The target is a C2 domain-containing protein from Mesangiospermae.

Target sequence: MSGLLEIMLVDAHGLPESDVVGKMDPYVLIQYKTHKLKSYVAKGQGSNPVWNDKFTLWVDYPEPNGHYDVRFRIFDRDTLSADDLIGETTICVKDIVELGVEKGKAMVEPRKYSVFESKNGELTADRAGDLHVGLTFTTKQ

Starting minibinder sequence: QQNYTEEENEAFLNQVYKDYNDEVDNDPDYGEEAARRHRARFLERLEEFMERREARERRRRAAQ

Folding the sequences together gives this model.
Amino acid sequence: MSGLLEIMLVDAHGLPESDVVGKMDPYVLIQYKTHKLKSYVAKGQGSNPVWNDKFTLWVDYPEPNGHYDVRFRIFDRDTLSADDLIGETTICVKDIVELGVEKGKAMVEPRKYSVFESKNGELTADRAGDLHVGLTFTTKQ
Amino acid sequence: QQNYTEEENEAFLNQVYKDYNDEVDNDPDYGEEAARRHRARFLERLEEFMERREARERRRRAAQ
Repeated sequence: MSGLLEIMLVDAHGLPESDVVGKMDPYVLIQYKTHKLKSYVAKGQGSNPVWNDKFTLWVDYPEPNGHYDVRFRIFDRDTLSADDLIGETTICVKDIVELGVEKGKAMVEPRKYSVFESKNGELTADRAGDLHVGLTFTTKQ
Repeated sequence: QQNYTEEENEAFLNQVYKDYNDEVDNDPDYGEEAARRHRARFLERLEEFMERREARERRRRAAQ
């Protein structure tokens, strides 16, 4: 049984500031297995971007290799250099997929997920704000 | 109606994501409106993928 995982990317709060003058231009790279989707850039919105953007992934159940993790990487867009990774979180979607297969559809209302700074991990940099995400799985197979 | 294998349908899905990402990565004005357009095209092709899978499943059941 397979289906569609709909991801509602609402917003983020408390993202760490860049050391450059001006507000950050955050966007989110969503990755499931080798498949990537990208939000639009919340231009000039700084540490508290709002997207209200929706994404759709095809998810097989059972997934042959047990892959049920969706990575959310938040970048600051830079037109003159490489985009900076602000932070990331990973959401395991196995439970909502299993419930959706059982019931035809399952939904997790948007809630906050802690974002973590994954580069030079010091004790003072273990949390990088929150990402507000909702999930819906609809069985199609 | 085309008869696609499971492997051909998986390759089609991978191409759907590749084409989406190529369009997004090469769009110099990627904002909210552009994102909606790219996502709409992605969803159309994802629907085509689902139609391919459904058609294959119907043929499998009919052959049993």

Nothing here is measured: all structures and outcomes are computed predictions.

Trial 1 makes F49L and M50T in the binder's second helix. In predicted binding, this variant is greatly impaired relative to the starting design, which remains the running best. L49 still touches the target's W58, but without the aromatic face of phenylalanine. T50 keeps methionine's contacts with target W58 and K140, while both it and binder L46 lose touch with target L4. Thinner coverage of this nonpolar patch may explain the loss, though the two mutations cannot be judged separately.

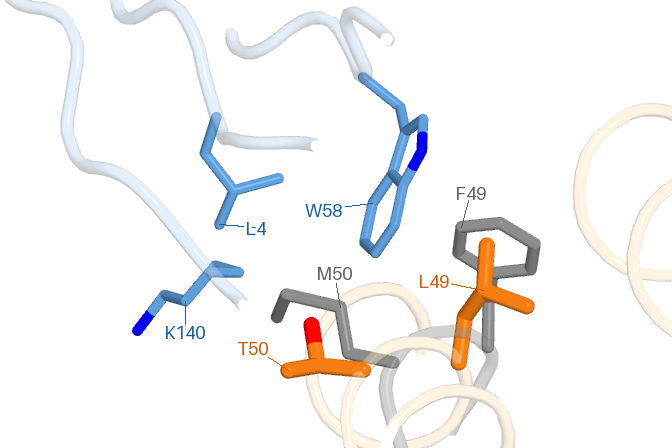
F49L and M50T beside target L4, W58 and K140, with old side chains in gray, new ones in orange and target residues in blue. Throughout, dashed lines are the polar contacts of just the one model drawn; the text follows the consensus of the predictions, so the two can differ.

Trial 2 makes Y17R in the first helix. With the running best as reference, predicted affinity decreases sharply. The tyrosine lies against the target's H35, L37 and L57, whereas the arginine variant cannot be placed reliably on the target. Since this is the only mutation, position 17 clearly matters. A flexible, charged side chain is probably a poor substitute for a flat ring on this largely nonpolar surface.

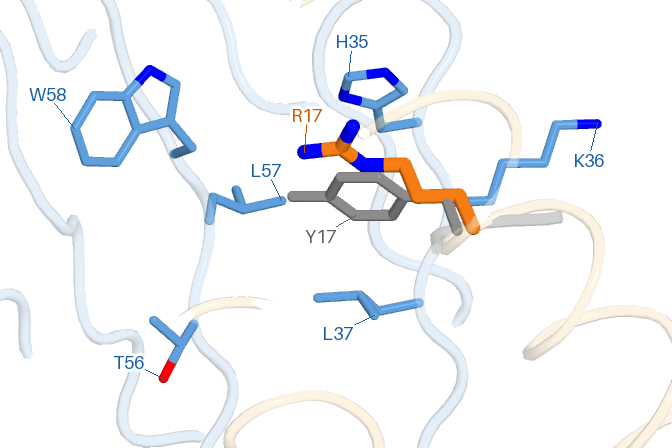
Y17R, laid onto the earlier design's pose, near target H35, L37, L57 and W58.

Trial 3 combines Y17L with G31Y, in the loop between the binder's helices. Adding them is expected to make binding much weaker. No dependable complex emerges to show what becomes of the Y17 contacts, or of G31's glancing contact with target Y40. Leucine is nonpolar but lacks tyrosine's ring and reach, and replacing glycine restricts the shapes a loop can take. Either could contribute.

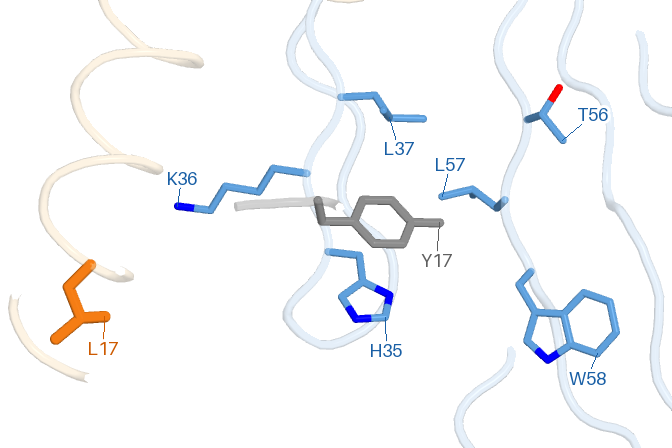
Y17L, superimposed on the earlier design's pose, with target H35, L37, L57 and W58.

Trial 4 makes N9D in the first helix and E32I in the second. Placed in the running best, they leave predicted binding about where it was. Position 9 has no lasting contact with the target before or after. I32 rests against target Y40, as the glutamate does, and also reaches target D53. Other contacts appear, including a hydrogen bond from binder Y17 to the backbone of target W58, so added contacts need not mean a better design. Neither mutation is kept.

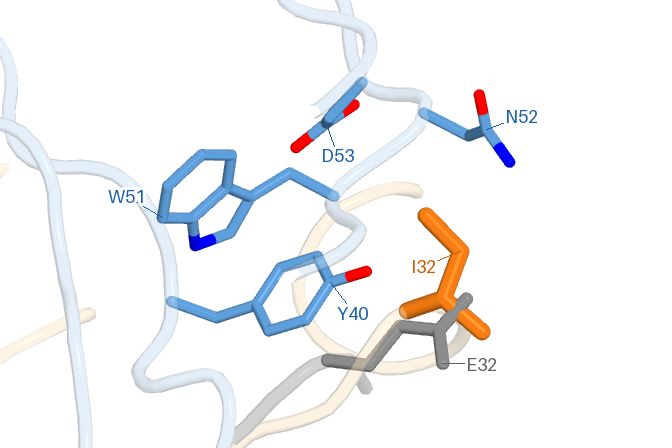
E32I beside target Y40, W51, N52 and D53.

Trial 5 pairs Y17A with M50Q. Per the model, binding moves steeply downward from the running best, and the binder's position becomes uncertain. Alanine removes the ring that covers target H35, L37 and L57. Glutamine puts a polar amide where methionine meets target L4, W58 and K140. Each helix plausibly loses nonpolar contact, in unknown proportion.

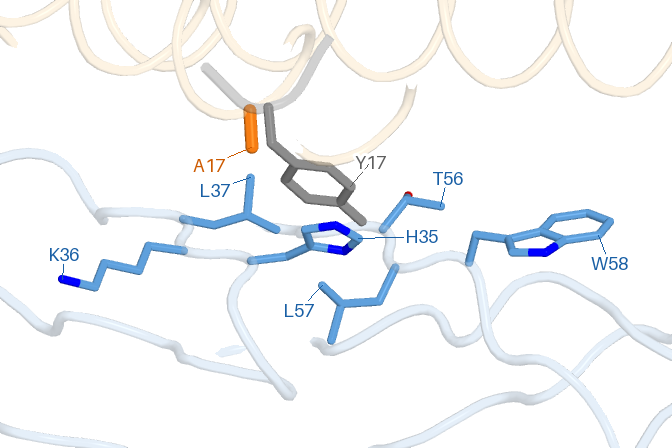
Y17A, overlaid on the earlier design's pose, near target H35, L37 and L57.

Trial 6 makes E32D. In terms of predicted binding, the variant is essentially unchanged, and it is not carried forward. Aspartate keeps the negative charge but is one methylene shorter, and it only grazes target Y40. Elsewhere, binder N21 gains a hydrogen bond to the backbone of target K38 as binder Y20 loses one. Close contact between position 32 and the target's ring appears dispensable.

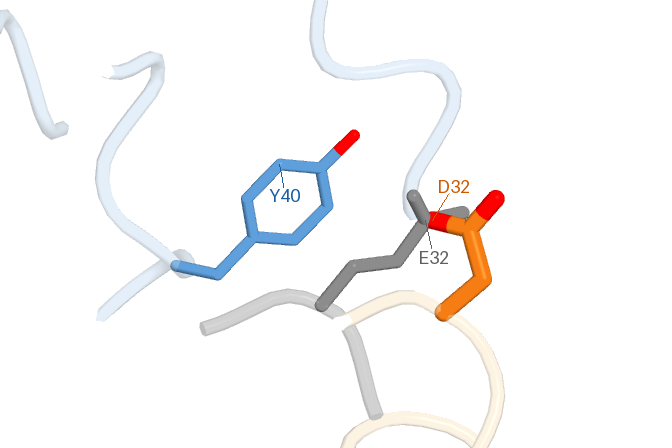
E32D next to target Y40.

Trial 7 makes L46F in the second helix. Computed affinity decreases relative to the running best. Leucine touches target L4 and T56, and phenylalanine extends that reach to L57 and W58. Along the first helix, however, binder L13 loses target H35, and binder Y20 and V24 lose their contacts with target K38, although other contacts form. One reading is that the larger ring shifts how the whole binder sits.

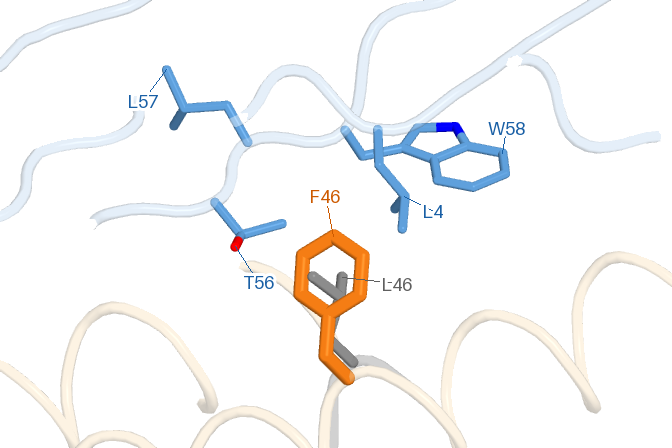
L46F among target L4, T56, L57 and W58.

Trial 8 makes L13F in the first helix and F42I in the second. Together they should make binding much weaker, according to the prediction. In the running best, L13 meets target H35 and W58, and F42 meets target L37; the variant has no trustworthy bound arrangement. Both positions stay hydrophobic, which suggests that size and shape matter at one or both.

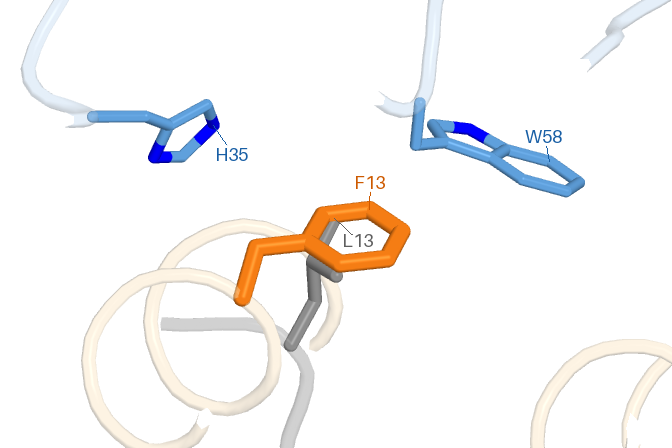
L13F beside target H35 and W58.

Trial 9 makes M50V. This mutation shifts predicted binding favorably, and the variant becomes the running best. Valine touches the same target residues as methionine, L4, W58 and K140, so the contacts alone do not explain the gain. A compact nonpolar side chain may fill the site while giving up less freedom of motion. The earlier threonine and glutamine are more polar, but each comes with another mutation, so neither offers a clean comparison.

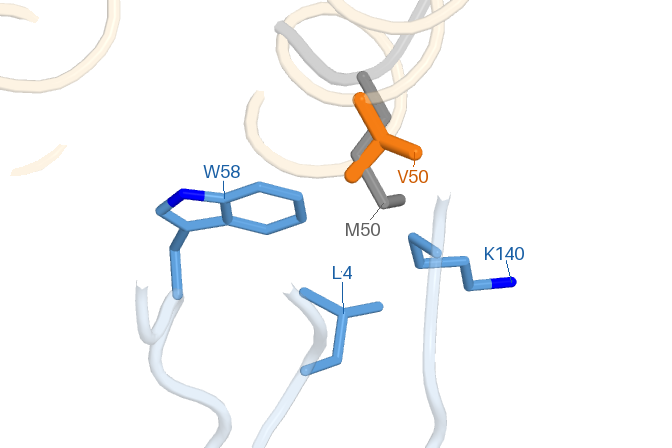
M50V with target L4, W58 and K140.

Trial 10 adds Y17F and F49P to the design carrying V50. Modelled binding falls far below the running best, with no reliable placement of the binder. F17 keeps the ring but drops the hydroxyl. P49 removes the ring that meets target W58 and, lacking a backbone NH, tends to disrupt a helix. Proline could account for the loss by itself, so the value of the Y17 hydroxyl remains unsettled.

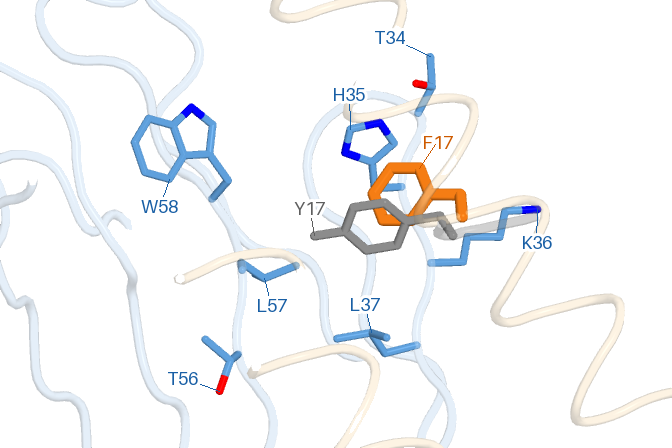
Y17F, laid onto the earlier design's pose, with target H35, L37, L57 and W58.

Trial 11 makes L46A and R53L, both in the second helix. Predicted binding is severely impaired, and the bound geometry is unresolved. Alanine is probably too short to replace leucine against target L4 and T56. Binder R53 lies against target W58, forms a salt bridge with D60 and hydrogen-bonds to the backbone of Q141; a leucine side chain can supply neither polar interaction. The cost cannot be assigned to one mutation.

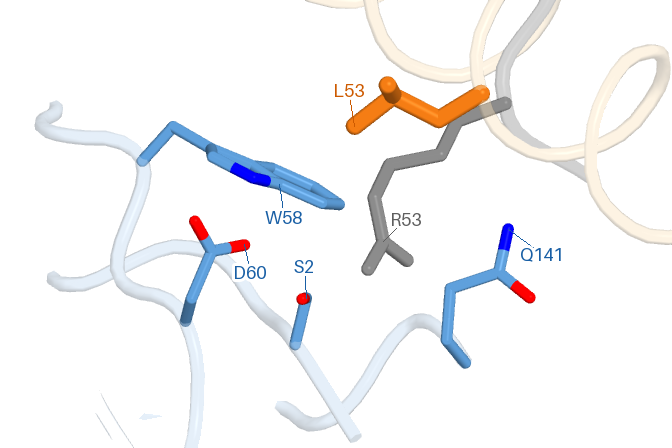
R53L near target S2, W58, D60 and Q141.

Trial 12 makes F49I alone. Against the running best, expected affinity decreases greatly. Phenylalanine leans on target W58, while the isoleucine variant finds no convincing position. Hydrophobicity is evidently insufficient here. A flat ring probably suits the tryptophan better, which also fits the losses in the variants carrying leucine or proline at 49.

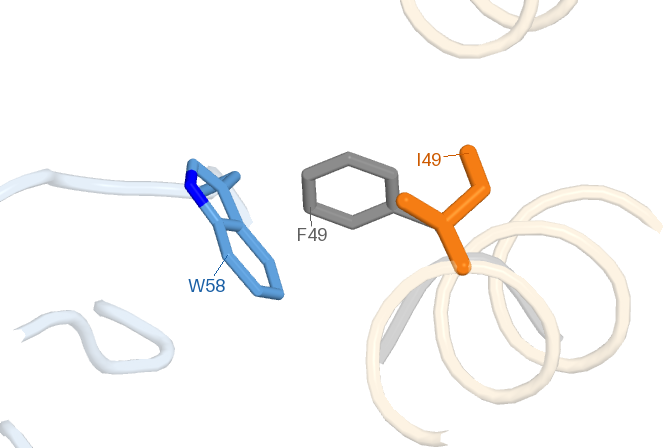
F49I next to target W58.

Trial 13 makes G31D and E32A, where the binder's loop enters the second helix. Adding them is predicted to make little difference to binding, and the running best stands. D31 brushes target Y40 just as glycine does, and A32 still contacts that ring. With isoleucine, aspartate and alanine all tolerated, position 32 seems to ask little of its side chain.

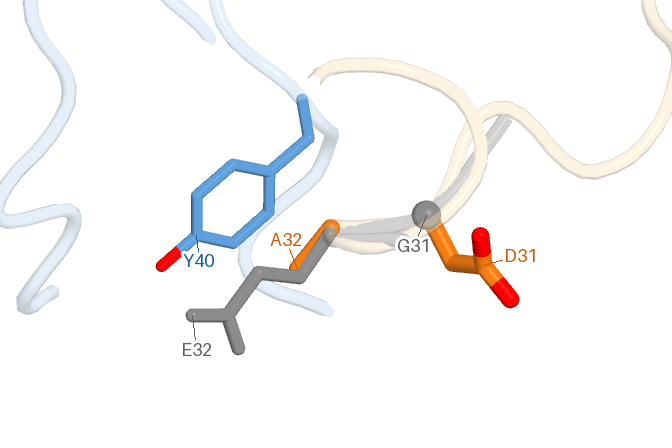
G31D and E32A beside target Y40.

Trial 14 places Y17T and V24Y in the first helix. They shift predicted binding very unfavorably. T17 retains target H35 but loses L37 and L57. Y24 keeps valine's contact with target K38 and adds S39, including a hydrogen bond to its backbone. Meanwhile binder Y30 moves from target S39 and Y40 toward V41 and R77. The new contacts may fail to repay the loss of the ring at 17, or the bulk at 24 may carry its own cost.

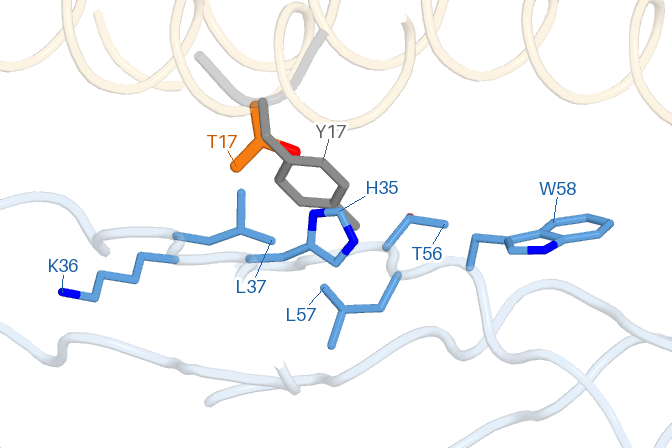
Y17T with target H35, L37, L57 and W58.

Trial 15 makes V24Q in the first helix and A35W in the second. Per the model, binding moves far downward. Q24 preserves the contact with target K38. W35 touches target Y40, as alanine does, and adds a hydrogen bond to target D53. However, binder Y30 loses target S39 and Y40, and binder Y20 loses its hydrogen bond to the backbone of target K38. Crowding by tryptophan is a plausible cause, though glutamine may contribute.

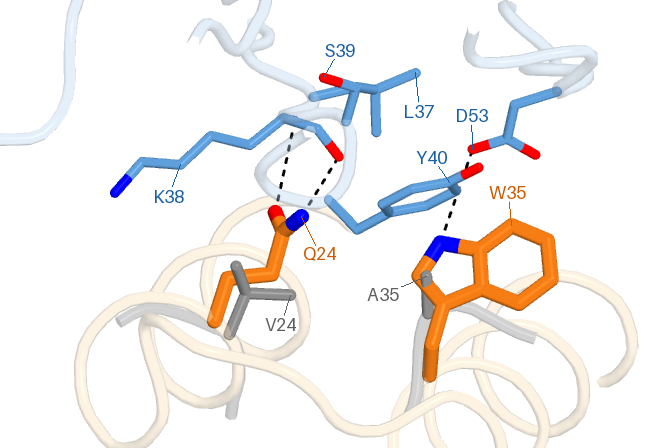
V24Q and A35W near target K38, S39, Y40 and D53.

Trial 16 makes Y17W and Y20L, about a helical turn apart. Binding-wise, the variant is predicted to be heavily impaired. W17 hydrogen-bonds to target H35 and still touches L57, but loses L37, and binder L13 and N14 both lose target H35. L20 contacts target K36 and L37 but has no hydroxyl for the backbone of K38. The original tyrosines seem to offer a fit that this aromatic and aliphatic pair cannot reproduce.

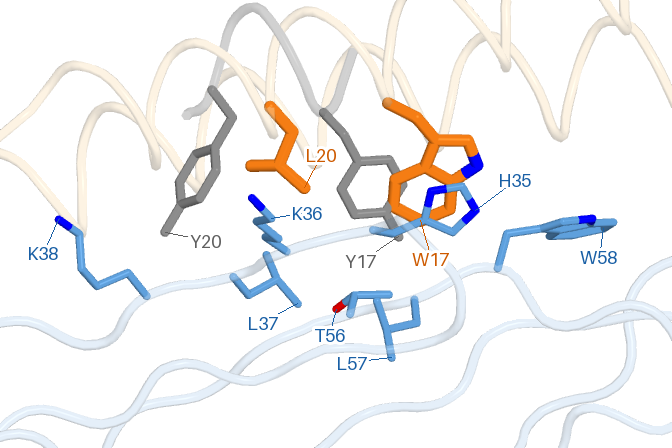
Y17W and Y20L along target H35, K36, L37, K38 and L57.

Trial 17 makes N21E in the first helix and R39M in the second. Predicted affinity increases, and both join V50 in the running best. E21 keeps the hydrogen bond to the backbone of target K36 and also lies against that lysine, whose charge it complements. R39 forms a salt bridge with target D53 and hydrogen bonds to the backbone of K38 and K54. M39 gives these up, keeps target F55 and adds L37, a nonpolar setting that plausibly suits methionine.

The neighbors adjust as well. Binder R36 takes over the salt bridge with target D53 and bonds to the backbone of N52. Binder Y17 trades its contact with target L37 for a hydrogen bond to the backbone of W58, while binder L13 and N14 release target H35. The gain belongs to the two mutations jointly.

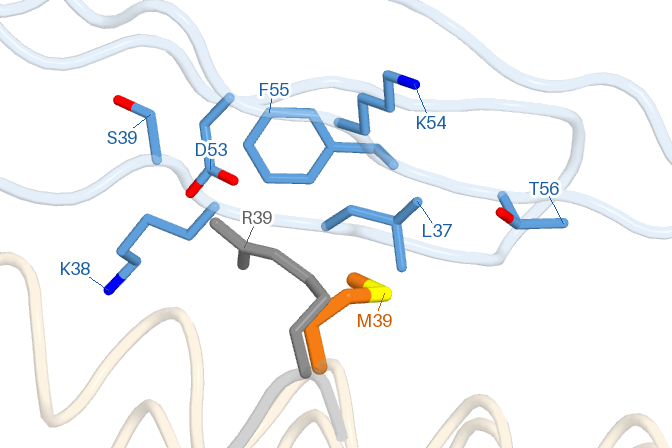
R39M among target L37, K38, D53, K54 and F55.

Trial 18 makes Y30D in the loop and R53Y in the second helix. Adding them is expected to make binding tighter, and both are kept. Y30 lies along target K38, S39 and Y40 and bonds to the backbone of K38. D30 instead meets target V41, with a hydrogen bond between their backbones, and forms salt bridges with target K43 and R77. Y53 preserves arginine's contact with target W58, adds S2 and K140, and exchanges a hydrogen bond to the backbone of Q141 for one to that of S2. Charge pairing at the loop and broader contact by the ring could both help, but neither is tested alone.

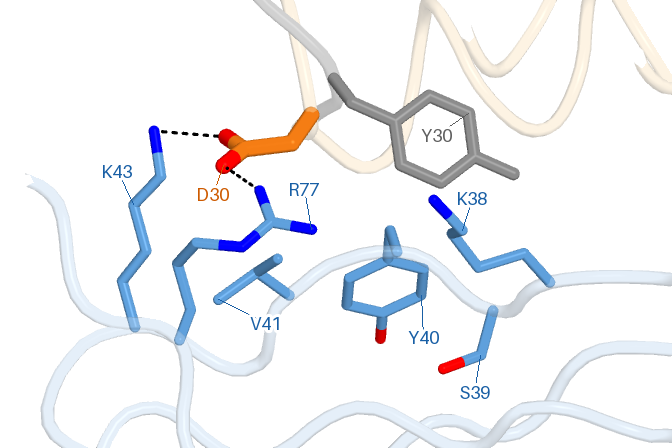
Y30D with target Y40, V41, K43 and R77.

The best design overall carries N21E, Y30D, R39M, M50V and R53Y. It is predicted to bind far better than the start, with a confidently modelled interface.

Final sequence: QQNYTEEENEAFLNQVYKDYEDEVDNDPDDGEEAARRHMARFLERLEEFVERYEARERRRRAAQ

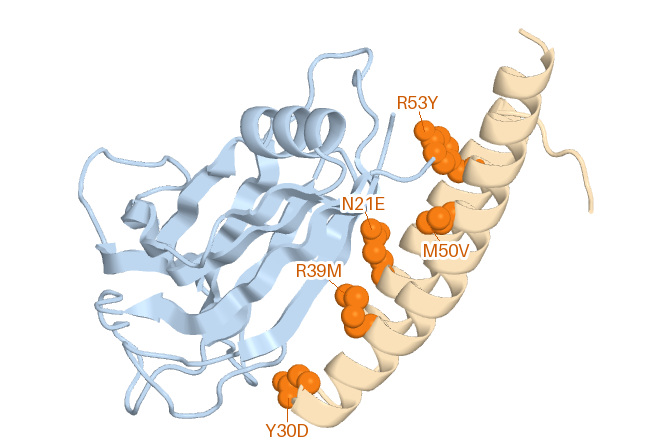
The whole final complex, with the target in pale blue, the binder in pale orange and side chains that differ from the start as orange spheres.

For this target, the predictions favor well-fitted nonpolar side chains over its strands. The clearest cases are binder Y17, against target H35 and L57, and binder F49, against target W58. Beside target L4, moderate size is preferred: leucine over phenylalanine at binder position 46, and valine over methionine at 50. With support only from paired mutations, the predictions also favor binder M39 against target L37 and F55, binder Y53 against target S2, W58 and K140, and keeping binder L13 and F42.

Around this core, the favored design matches polar groups. Binder Y20 and E21 bond to the target backbone at K38 and K36, binder D25 pairs with target K38, binder D30 with target K43 and R77, and binder R36 with target D53. Binder positions 9 and 32 tolerate the substitutions tried. The predictions argue against replacing the rings at 17 and 49 or enlarging 46 and, less certainly, against bulky residues at 24 and 35 or proline within the second helix.